Client: What surface does this antibody Fv cover on its target, a DUF3718 domain-containing protein from Alteromonadales?

The target sequence is MKNILLALAITLLLSAYSAQSHAQNVALSLCEYVSVDDKSRLRSFLKTNKLKIRQIFDDVKCNGQNLVAFAGSNNAIKTGSLMLAKLPKATVEGLISTISSTELTAVAQKRING

The starting design is VH: QVQLQQSGAELVKPGASVKLSCKASGYTFTEFDMYWVKQRPGQGLEWIGEIDPEDDETNFNEKFKSKATLTVDKSSSTAYMQLSSLTSEDSAVYYCTRGIFSDYWGQGTLVTVSA VL: DIQMTQSPASLSVSVGETVTITCRASENIYNKLAWYQQKQGKSPQLLVYAASRLGDGVPSRFSGSGSGTQYSLKINSLQSEDFGSYYCQHFSSLTVTFGGGTKLEIK

This is the structural model for those sequences.
């Protein structure tokens, strides 16, 4: 009984630790690819890790910004456009005021209207 | 592992067209854009354009917009570039390369336009 | 369009010397810059990406630096196999631009 409870607790702690490390590594990789506007590596990374932008978007910040706002700050139009195409229209409508790039704002507006 | 194998050298006459191929292996073809680059003998590198194999979207250097046509065949993992209305200015080595920060380049295809 | 001015156009140096090649952009390019080496008769090879990150398998004697409009490639302790041409490359959402190139010749 005592050894089984301890083993379960250790397993739960290790799982939580691993999940936190994976979430941090995912966020760092996404921020990196967006910062240099590497659309292909972003697309490959999401597919390889079986990630969907809409599922992780709210949990990822880059320098305190949402991923699309961060793309705008880095003039990262290719990665910003890829992400905007994958986000729900209501999510885009809620974040469009955070976009500093006029080109990326136009892409966001098209996403909302289309 | 990743390889880009380009088609062989071409000797063509002015006014003709040529279609160059770039066969990709060792990665998922639709995940990376394909870029095409021109290099005339003893000259620098010149970007022609790019194609996204997922949706066939292209972007071109304005200089080449009426010269080059880019296509892909997803079933064979092959990118193509057709050059039209060839002149001596089109005599060059043409490279394909994967993505914007890739160290995977094709071996190049020499095109010689000879009157 | 963004203009990329690469200098010098050619350079003749001895093995063991340190070389610096520069690339200037007409406006801020946000570190969207790479450096390539092309040996005679060969395809280009990536040296540095994102202005300062070393490509896989590239010797540590190569380094990239810079930000904004000014970027540099440095080669410490030049080796005989380093001769050839070097190109900077910038990209945007619509265009890709190569610098004019630097021909590095070994004395």
């Amino acid at each position: 009984m005592k050894n089984i409870l301890l083993a379960l607790a250790i397993t739960l702690l290790l799982s939580a630790y691993s999940a936190q490390s994976h979430a941090q590594n995912v966020a760092l990789s996404l921020c990196e690819y967006v910062s240099v506007d590497d659309k292909s590596r972003l697309r490959s990374f999401l597919k390889t890790n079986k990630l969907k932008i809409r599922q992780i978007f709210d949990d990822v910040k880059c320098n305190g910004q949402n991923l699309v706002a961060f793309a705008g700050s880095n003039n990262a139009i290719k990665t910003g456009s890829l992400m905007l195409a994958k986000l729900p229209k209501a999510t885009v409508e809620g974040l469009i005021s955070t976009i500093s790039s006029t080109e990326l704002t136009a892409v966001a507006q098209k996403r909302i209207n289309g | 592992q990743v390889q880009l194998q380009q088609s062989g050298a071409e000797l063509v006459k002015p006014g003709a067209s040529v279609k160059l191929s770039c066969k990709a292996s060792g990665y998922t073809f639709t995940e990376f854009d394909m870029y095409w680059v021109k290099q005339r003998p003893g000259q620098g590198l010149e970007w022609i354009g790019e194609i996204d194999p997922e949706d066939d979207e292209t972007n071109f250097n304005e200089k080449f917009k009426s010269k080059a046509t880019l296509t892909v065949d997803k079933s064979s993992s092959t990118a193509y570039m057709q050059l039209s209305s060839l002149t001596s200015e089109d005599s060059a080595v043409y490279y394909c390369t994967r993505g914007i920060f890739s160290d995977y380049w094709g071996q190049g295809t020499l095109v010689t336009v000879s009157a | 369009d963004i203009q990329m001015t690469q200098s010098p156009a050619s350079l003749s140096v001895s093995v063991g010397e340190t070389v610096t090649i520069t690339c200037r952009a007409s406006e801020n390019i946000y570190n969207k810059l790479a450096w390539y080496q092309q040996k005679q008769g060969k395809s280009p090879q990536l040296l540095v990406y994102a202005a300062s990150r070393l490509g896989d398998g590239v010797p540590s004697r190569f380094s990239g630096s810079g930000s904004g409009t000014q970027y540099s490639l440095k080669i410490n302790s030049l080796q005989s196999e380093d001769f050839g041409s070097y190109y900077c490359q910038h990209f945007s959402s619509l265009t890709v631009t190569f610098g004019g190139g630097t021909k590095l010749e070994i004395k």

Consultant: It covers a largely helical patch rich in lysine and arginine, running from Glu32 to Lys47 and taking in Asn74 to Lys78. The structures and binding outcomes here are all computational estimates, and none has been measured. Numbering is sequential along each chain. H: and L: mark the heavy and light chains, and unprefixed residues are the target's.

Client: What happens with H:D33N + L:R53T?

Consultant: H:Asp33 in CDR-H1 forms salt bridges with Lys39 and Arg43 and a backbone hydrogen bond to Ser40, while L:Arg53 in CDR-L2 pairs with Glu32. Predicted binding is far weaker, so the starting design remains the running best. No reliable pose emerges, and this mutant alone cannot assign the loss to either mutation.

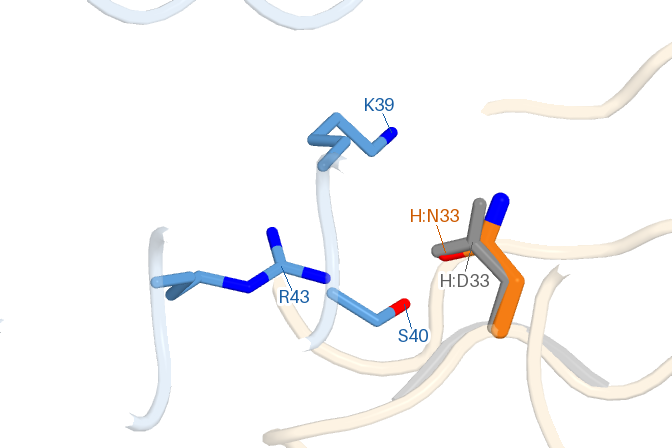
H:D33N overlaid on the earlier pose near Lys39, Ser40 and Arg43, with the old side chain gray, the new one orange and target residues blue. In every panel, a dashed line is a polar contact in that particular model; the description keeps to bonds found in a majority of the models.

Client: How about H:S102E, in CDR-H3?

Consultant: H:Ser102 has no consistent contact with the target. The mutant is expected to be a much weaker binder, with no dependable pose, and is dropped. The contacts don't explain this, though a larger, charged side chain might disturb the loop.

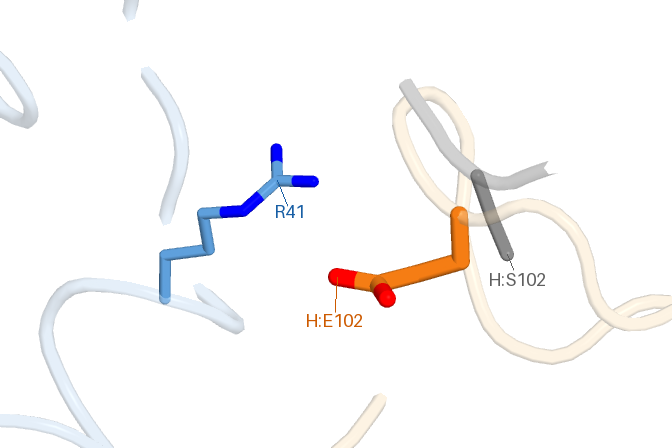
H:S102E beside Arg41.

Client: And H:E31M + L:S93H?

Consultant: H:Glu31 lies against Ser44 and Lys47, hydrogen bonding to Ser44 and, through the backbone, Arg43. L:Ser93 in CDR-L3 touches Ile77. Predicted binding is stronger, making this the running best. H:Met31 keeps the backbone bond and packs along Arg43, Ser44 and Lys47. L:His93 reaches Ile77, Lys78 and Glu103, hydrogen bonding to the glutamate. Elsewhere, H:Phe32 gains contact with Arg41, and H:Asp33 pairs with Lys78. Broader packing probably helps, but the credit cannot be divided.

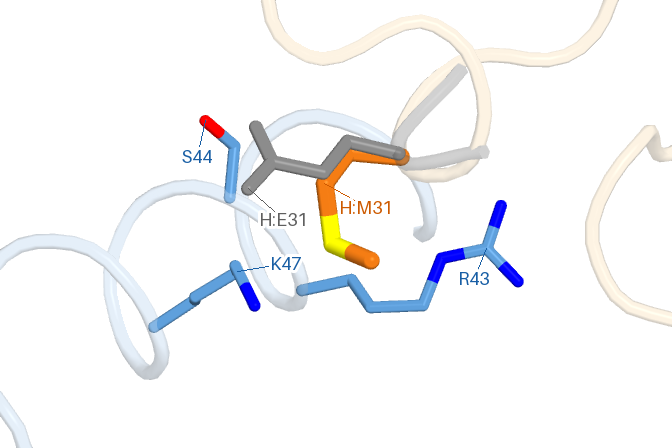
H:E31M with Arg43, Ser44 and Lys47.

Client: What does L:N31R do on that background?

Consultant: L:Asn31 in CDR-L1 only grazes Val36. Predicted binding is essentially unchanged, and the running best stands. Arginine just brushes Val36 too, apparently finding no partner for its charge.

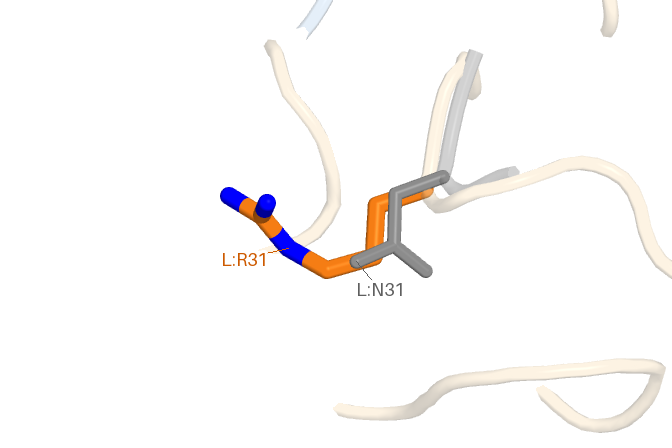
L:N31R, with no target residue close enough to be drawn.

Client: What about H:D103Q + L:Y30Q?

Consultant: H:Asp103 in CDR-H3 makes a salt bridge with Arg41, and L:Tyr30 rests on Asn74 and Asn75. This is expected to be a weaker binder, so neither mutation stays. H:Gln103 has no lasting contact, and L:Gln30 keeps only Asn74. L:Tyr49 picks up Arg41, but H:Phe32 loses it, and H:Asp33 loses its bonds to Ser40 and Lys78. The missing charge, the missing ring or both could be responsible.

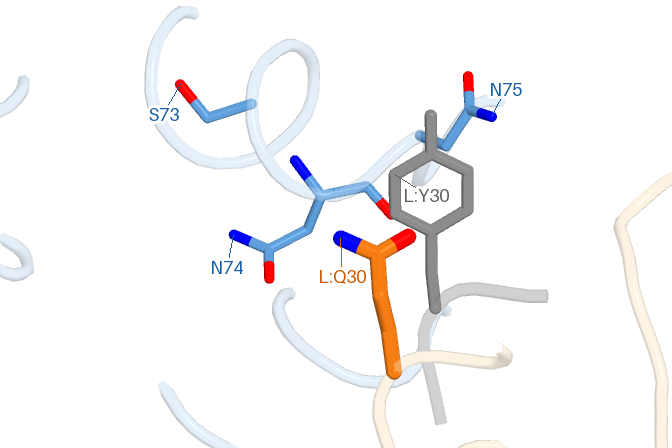
L:Y30Q with Ser73, Asn74 and Asn75.

Client: How does L:K32Y fare?

Consultant: L:Lys32 lies against Asp37 and hydrogen bonds to the backbone of Asn75. With tyrosine, predicted binding is much weaker, and the mutation is discarded. There is no convincing pose. A slender, positive side chain plausibly fits beside Asp37 and reaches that backbone in a way a rigid ring cannot.

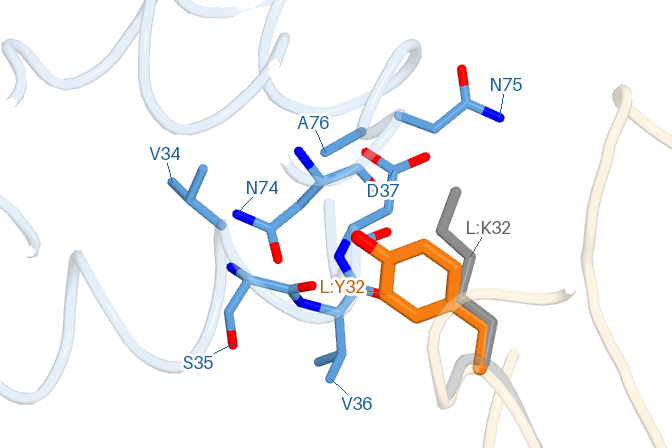
L:K32Y overlaid on the earlier pose, near Val36, Asp37, Asn74 and Asn75.

Client: H:Arg98 sits near the like charge of Arg41. What comes of H:R98S?

Consultant: The mutant is expected to be a far weaker binder and is set aside. It has no well-defined pose. Relieving repulsion would ordinarily help, so the target contacts offer no explanation. An arginine at the base of CDR-H3 often supports the loop's shape, and may do so here.

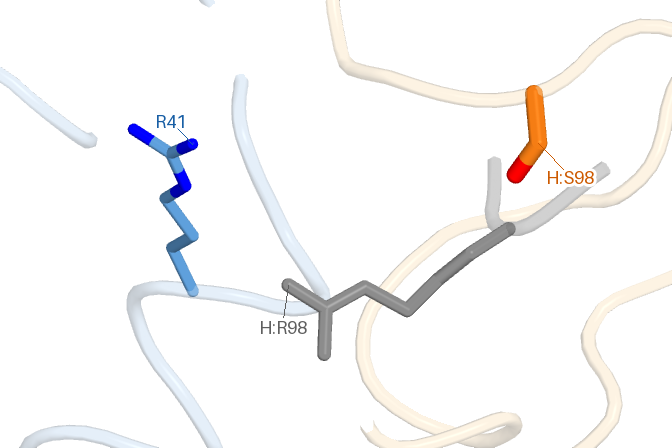
H:R98S beside Arg41.

Client: What about L:R53P?

Consultant: L:Arg53 packs against Glu32 and forms a salt bridge with it. Predicted binding stays about level, and the running best is unchanged. Proline makes no steady contact, so that bridge seems dispensable. This casts suspicion on H:D33N in the first mutant, although threonine is untested on its own.

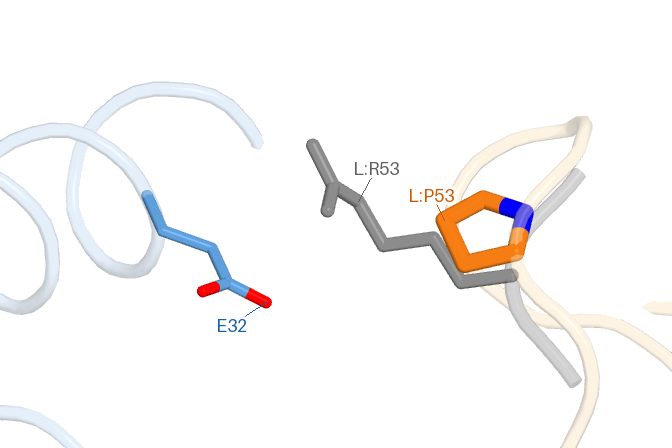
L:R53P beside Glu32.

Client: And H:F32L + L:Y30Q?

Consultant: H:Phe32 covers Ser40, Arg41 and Ser44, while L:Tyr30 covers Asn74 and Asn75. Predicted binding is far weaker, and both rings stay. No trustworthy pose forms. Losing flat aromatic surfaces may undo the packing, but L:Y30Q again comes with a partner, so its share is unknown.

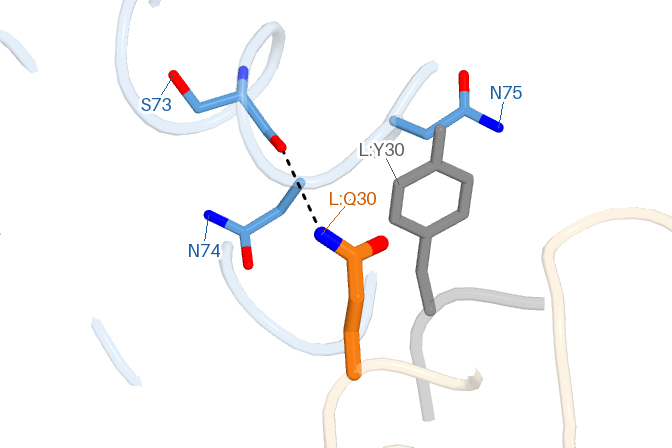
L:Y30Q with Ser73, Asn74 and Asn75.

Client: What happens with H:F32Y + H:G99Y?

Consultant: H:Phe32 has those same contacts, and H:Gly99 in CDR-H3 has no regular ones. This pair is expected to make a much weaker binder and is not kept. The pose is unresolved. A ring replacing glycine could crowd the interface or reshape the loop, and the added hydroxyl on H:Tyr32 could also contribute.

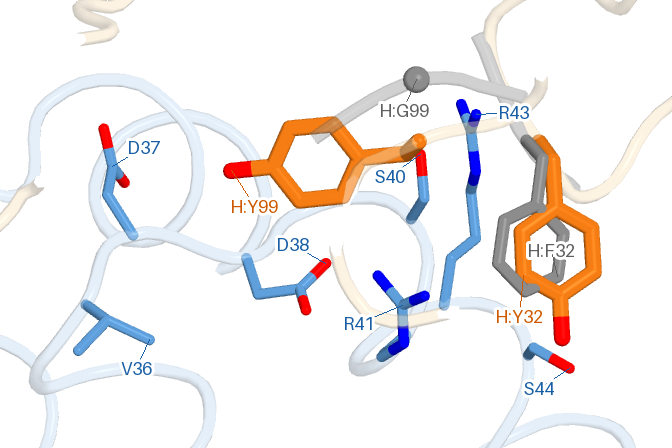
H:F32Y + H:G99Y overlaid on the earlier pose, near Asp38, Ser40, Arg41 and Ser44.

Client: How about H:I100T?

Consultant: H:Ile100 touches Asp38 and makes a backbone hydrogen bond to Arg41. Predicted binding is much the same, so isoleucine stays. Threonine packs against Asp38 and hydrogen bonds to it, but loses the Arg41 bond. H:Gly99 gains a backbone bond to Ser40, and H:Phe101 reaches Asp38. The gains and losses may simply cancel.

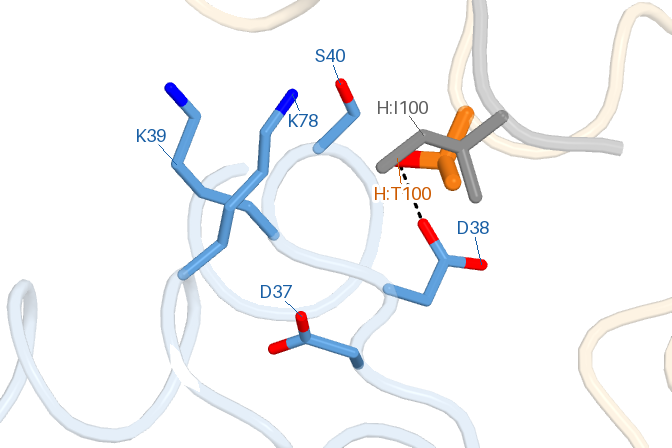
H:I100T with Asp38, Lys39, Ser40 and Lys78.

Client: What of H:F32Y + H:D52N?

Consultant: H:Phe32 sits on Ser40, Arg41 and Ser44, and H:Asp52 in CDR-H2 forms salt bridges with Lys39 and Arg43. Predicted binding is weaker, and the running best holds. H:Tyr32 retains only Ser40, and H:Asn52 scarcely reaches its former partners. H:Met31 also loses Ser44, and H:Asp33 its bridge to Arg43. Neutralizing an acid that faces basic residues is a plausible cost, though the tyrosine may share the blame.

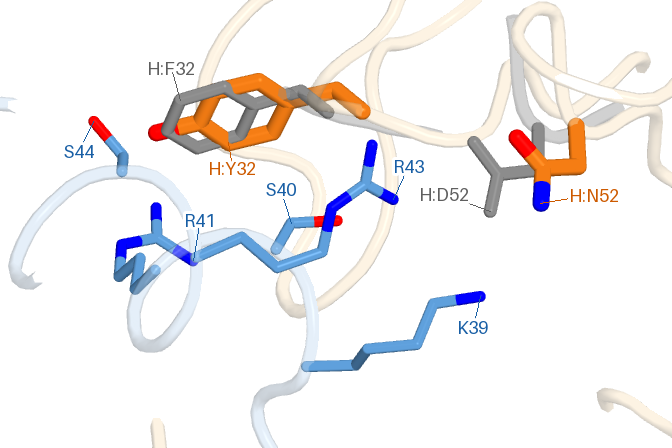
H:F32Y + H:D52N with Lys39, Ser40, Arg41, Arg43 and Ser44.

Client: And H:E50Y + H:F101M?

Consultant: H:Glu50 pairs with Lys78. H:Phe101 packs against Val36 and makes a backbone hydrogen bond to Arg41. The mutant is expected to be a comparable binder, and neither mutation is adopted. H:Tyr50 hydrogen bonds to Lys78, and H:Met101 preserves the phenylalanine's contacts. L:Tyr49 gains Glu32, Tyr33 and Asp38, while H:Arg98 is no longer close to Arg41. Each replacement seems an adequate substitute, though opposing effects could be hidden.

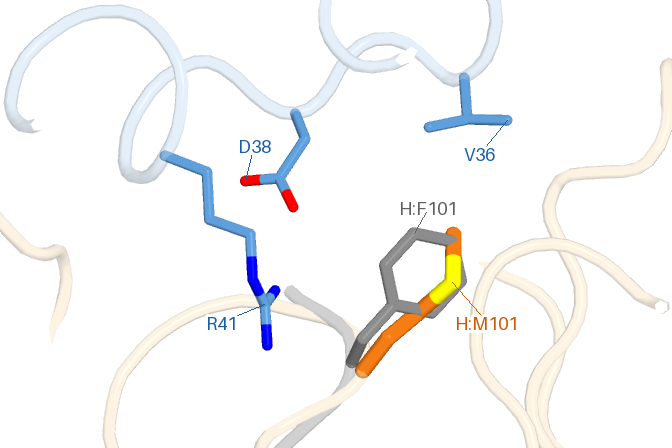
H:F101M with Val36, Asp38 and Arg41.

Client: What does H:D33F do?

Consultant: H:Asp33 now has salt bridges with Lys39, Arg43 and Lys78, plus its backbone bond to Ser40. Predicted binding is stronger, and this becomes the running best. H:Phe33 keeps the Ser40 bond and packs against Lys39 and Lys78, while L:His93 gains a backbone bond to Lys78. The ring probably covers the lysines' hydrocarbon stems as neighboring acids satisfy their charges. Charge is therefore not required here, and asparagine may have offered neither salt bridges nor enough packing.

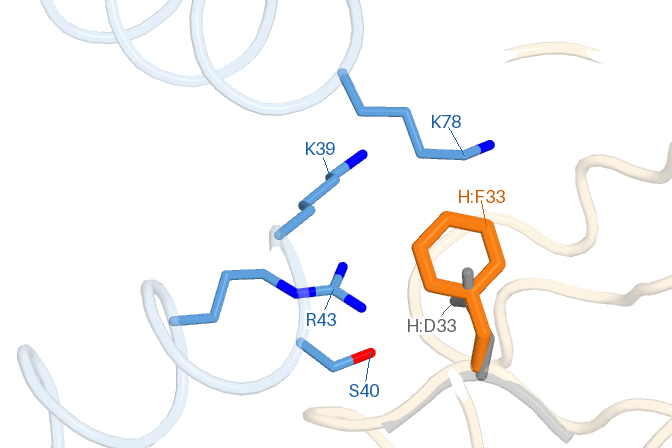
H:D33F with Lys39, Ser40, Arg43 and Lys78.

Client: What about H:I100L on that background?

Consultant: H:Ile100 now lies against Asp38, Lys39 and Lys78. The leucine mutant is expected to be a stronger binder and takes over as the running best. Its partners are identical, so the contacts don't explain the gain. Branching farther from the backbone may fit this space better.

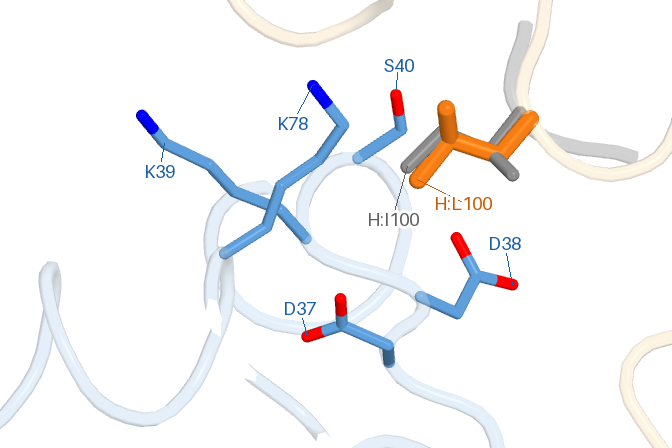
H:I100L with Asp38, Lys39 and Lys78.

Client: How does H:F101Y fare?

Consultant: H:Phe101 packs against Val36 and Asp38, with its backbone bond to Arg41. Predicted binding is far weaker, so phenylalanine remains. Tyrosine keeps the packing and hydrogen bonds to the Val36 backbone, but the Arg41 bond disappears, as does a backbone bond from H:Thr30 to Arg43. Accommodating the hydroxyl may shift the fit.

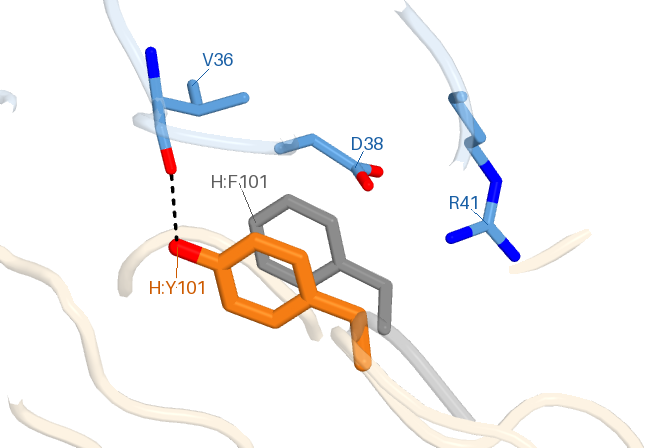
H:F101Y with Val36, Asp38 and Arg41.

Client: And H:F101Y + L:N31K?

Consultant: H:Phe101 starts with the same contacts, and L:Asn31 just skims Val36. This is also expected to be a much weaker binder and is left behind. L:Lys31 finds no steady partner, and H:Phe33 loses Lys78. H:Tyr101 again bonds to the Val36 backbone but now keeps the Arg41 bond, so losing that bond cannot be the whole explanation. The hydroxyl remains the likely problem.

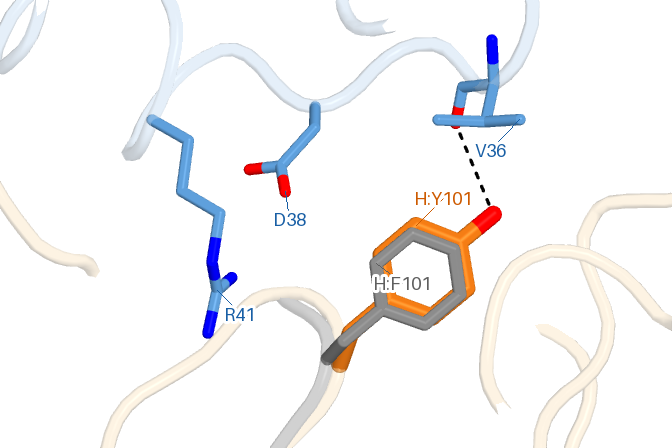
H:F101Y with Val36, Asp38 and Arg41.

Client: Which design comes out best overall?

Consultant: The one with H:E31M + H:D33F + H:I100L + L:S93H. Its predicted binding is far stronger than the starting design's, with a confidently modelled interface.

Its sequence is VH: QVQLQQSGAELVKPGASVKLSCKASGYTFTMFFMYWVKQRPGQGLEWIGEIDPEDDETNFNEKFKSKATLTVDKSSSTAYMQLSSLTSEDSAVYYCTRGLFSDYWGQGTLVTVSA VL: DIQMTQSPASLSVSVGETVTITCRASENIYNKLAWYQQKQGKSPQLLVYAASRLGDGVPSRFSGSGSGTQYSLKINSLQSEDFGSYYCQHFSHLTVTFGGGTKLEIK

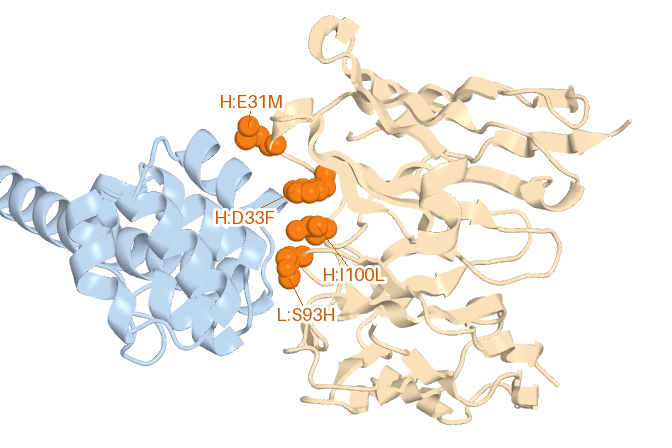
The final complex, with the target pale blue, the binder pale orange and side chains that differ from the start as orange spheres.

Client: So what does this target want from a binder?

Consultant: The predictions favor nonpolar packing against its long basic side chains, with acids close by. H:Phe33 and H:Leu100 cover Lys39 and Lys78, while H:Asp52 pairs with Lys39 and Arg43, H:Glu54 with Arg43, H:Glu50 with Lys78, and H:Asp103 with Arg41. H:Met31 along Arg43 to Lys47 and L:His93 reaching Glu103 are favored as a pair.

They also favor keeping H:Phe101 on Val36, though methionine may serve, along with L:Lys32 by Asp37 and Asn75, and H:Arg98 despite its charge. H:Phe32, H:Gly99 and L:Tyr30 look worth preserving, but that evidence, like the evidence for H:Asp52 and H:Asp103, comes only from combined mutations.

The changes to avoid are H:F101Y, L:K32Y, H:S102E, H:R98S and probably H:D33N. L:Asn31 and L:Arg53 appear more forgiving. A new hydrogen bond or salt bridge is no guarantee of stronger predicted binding here, where the shape of the side chain seems to matter at least as much.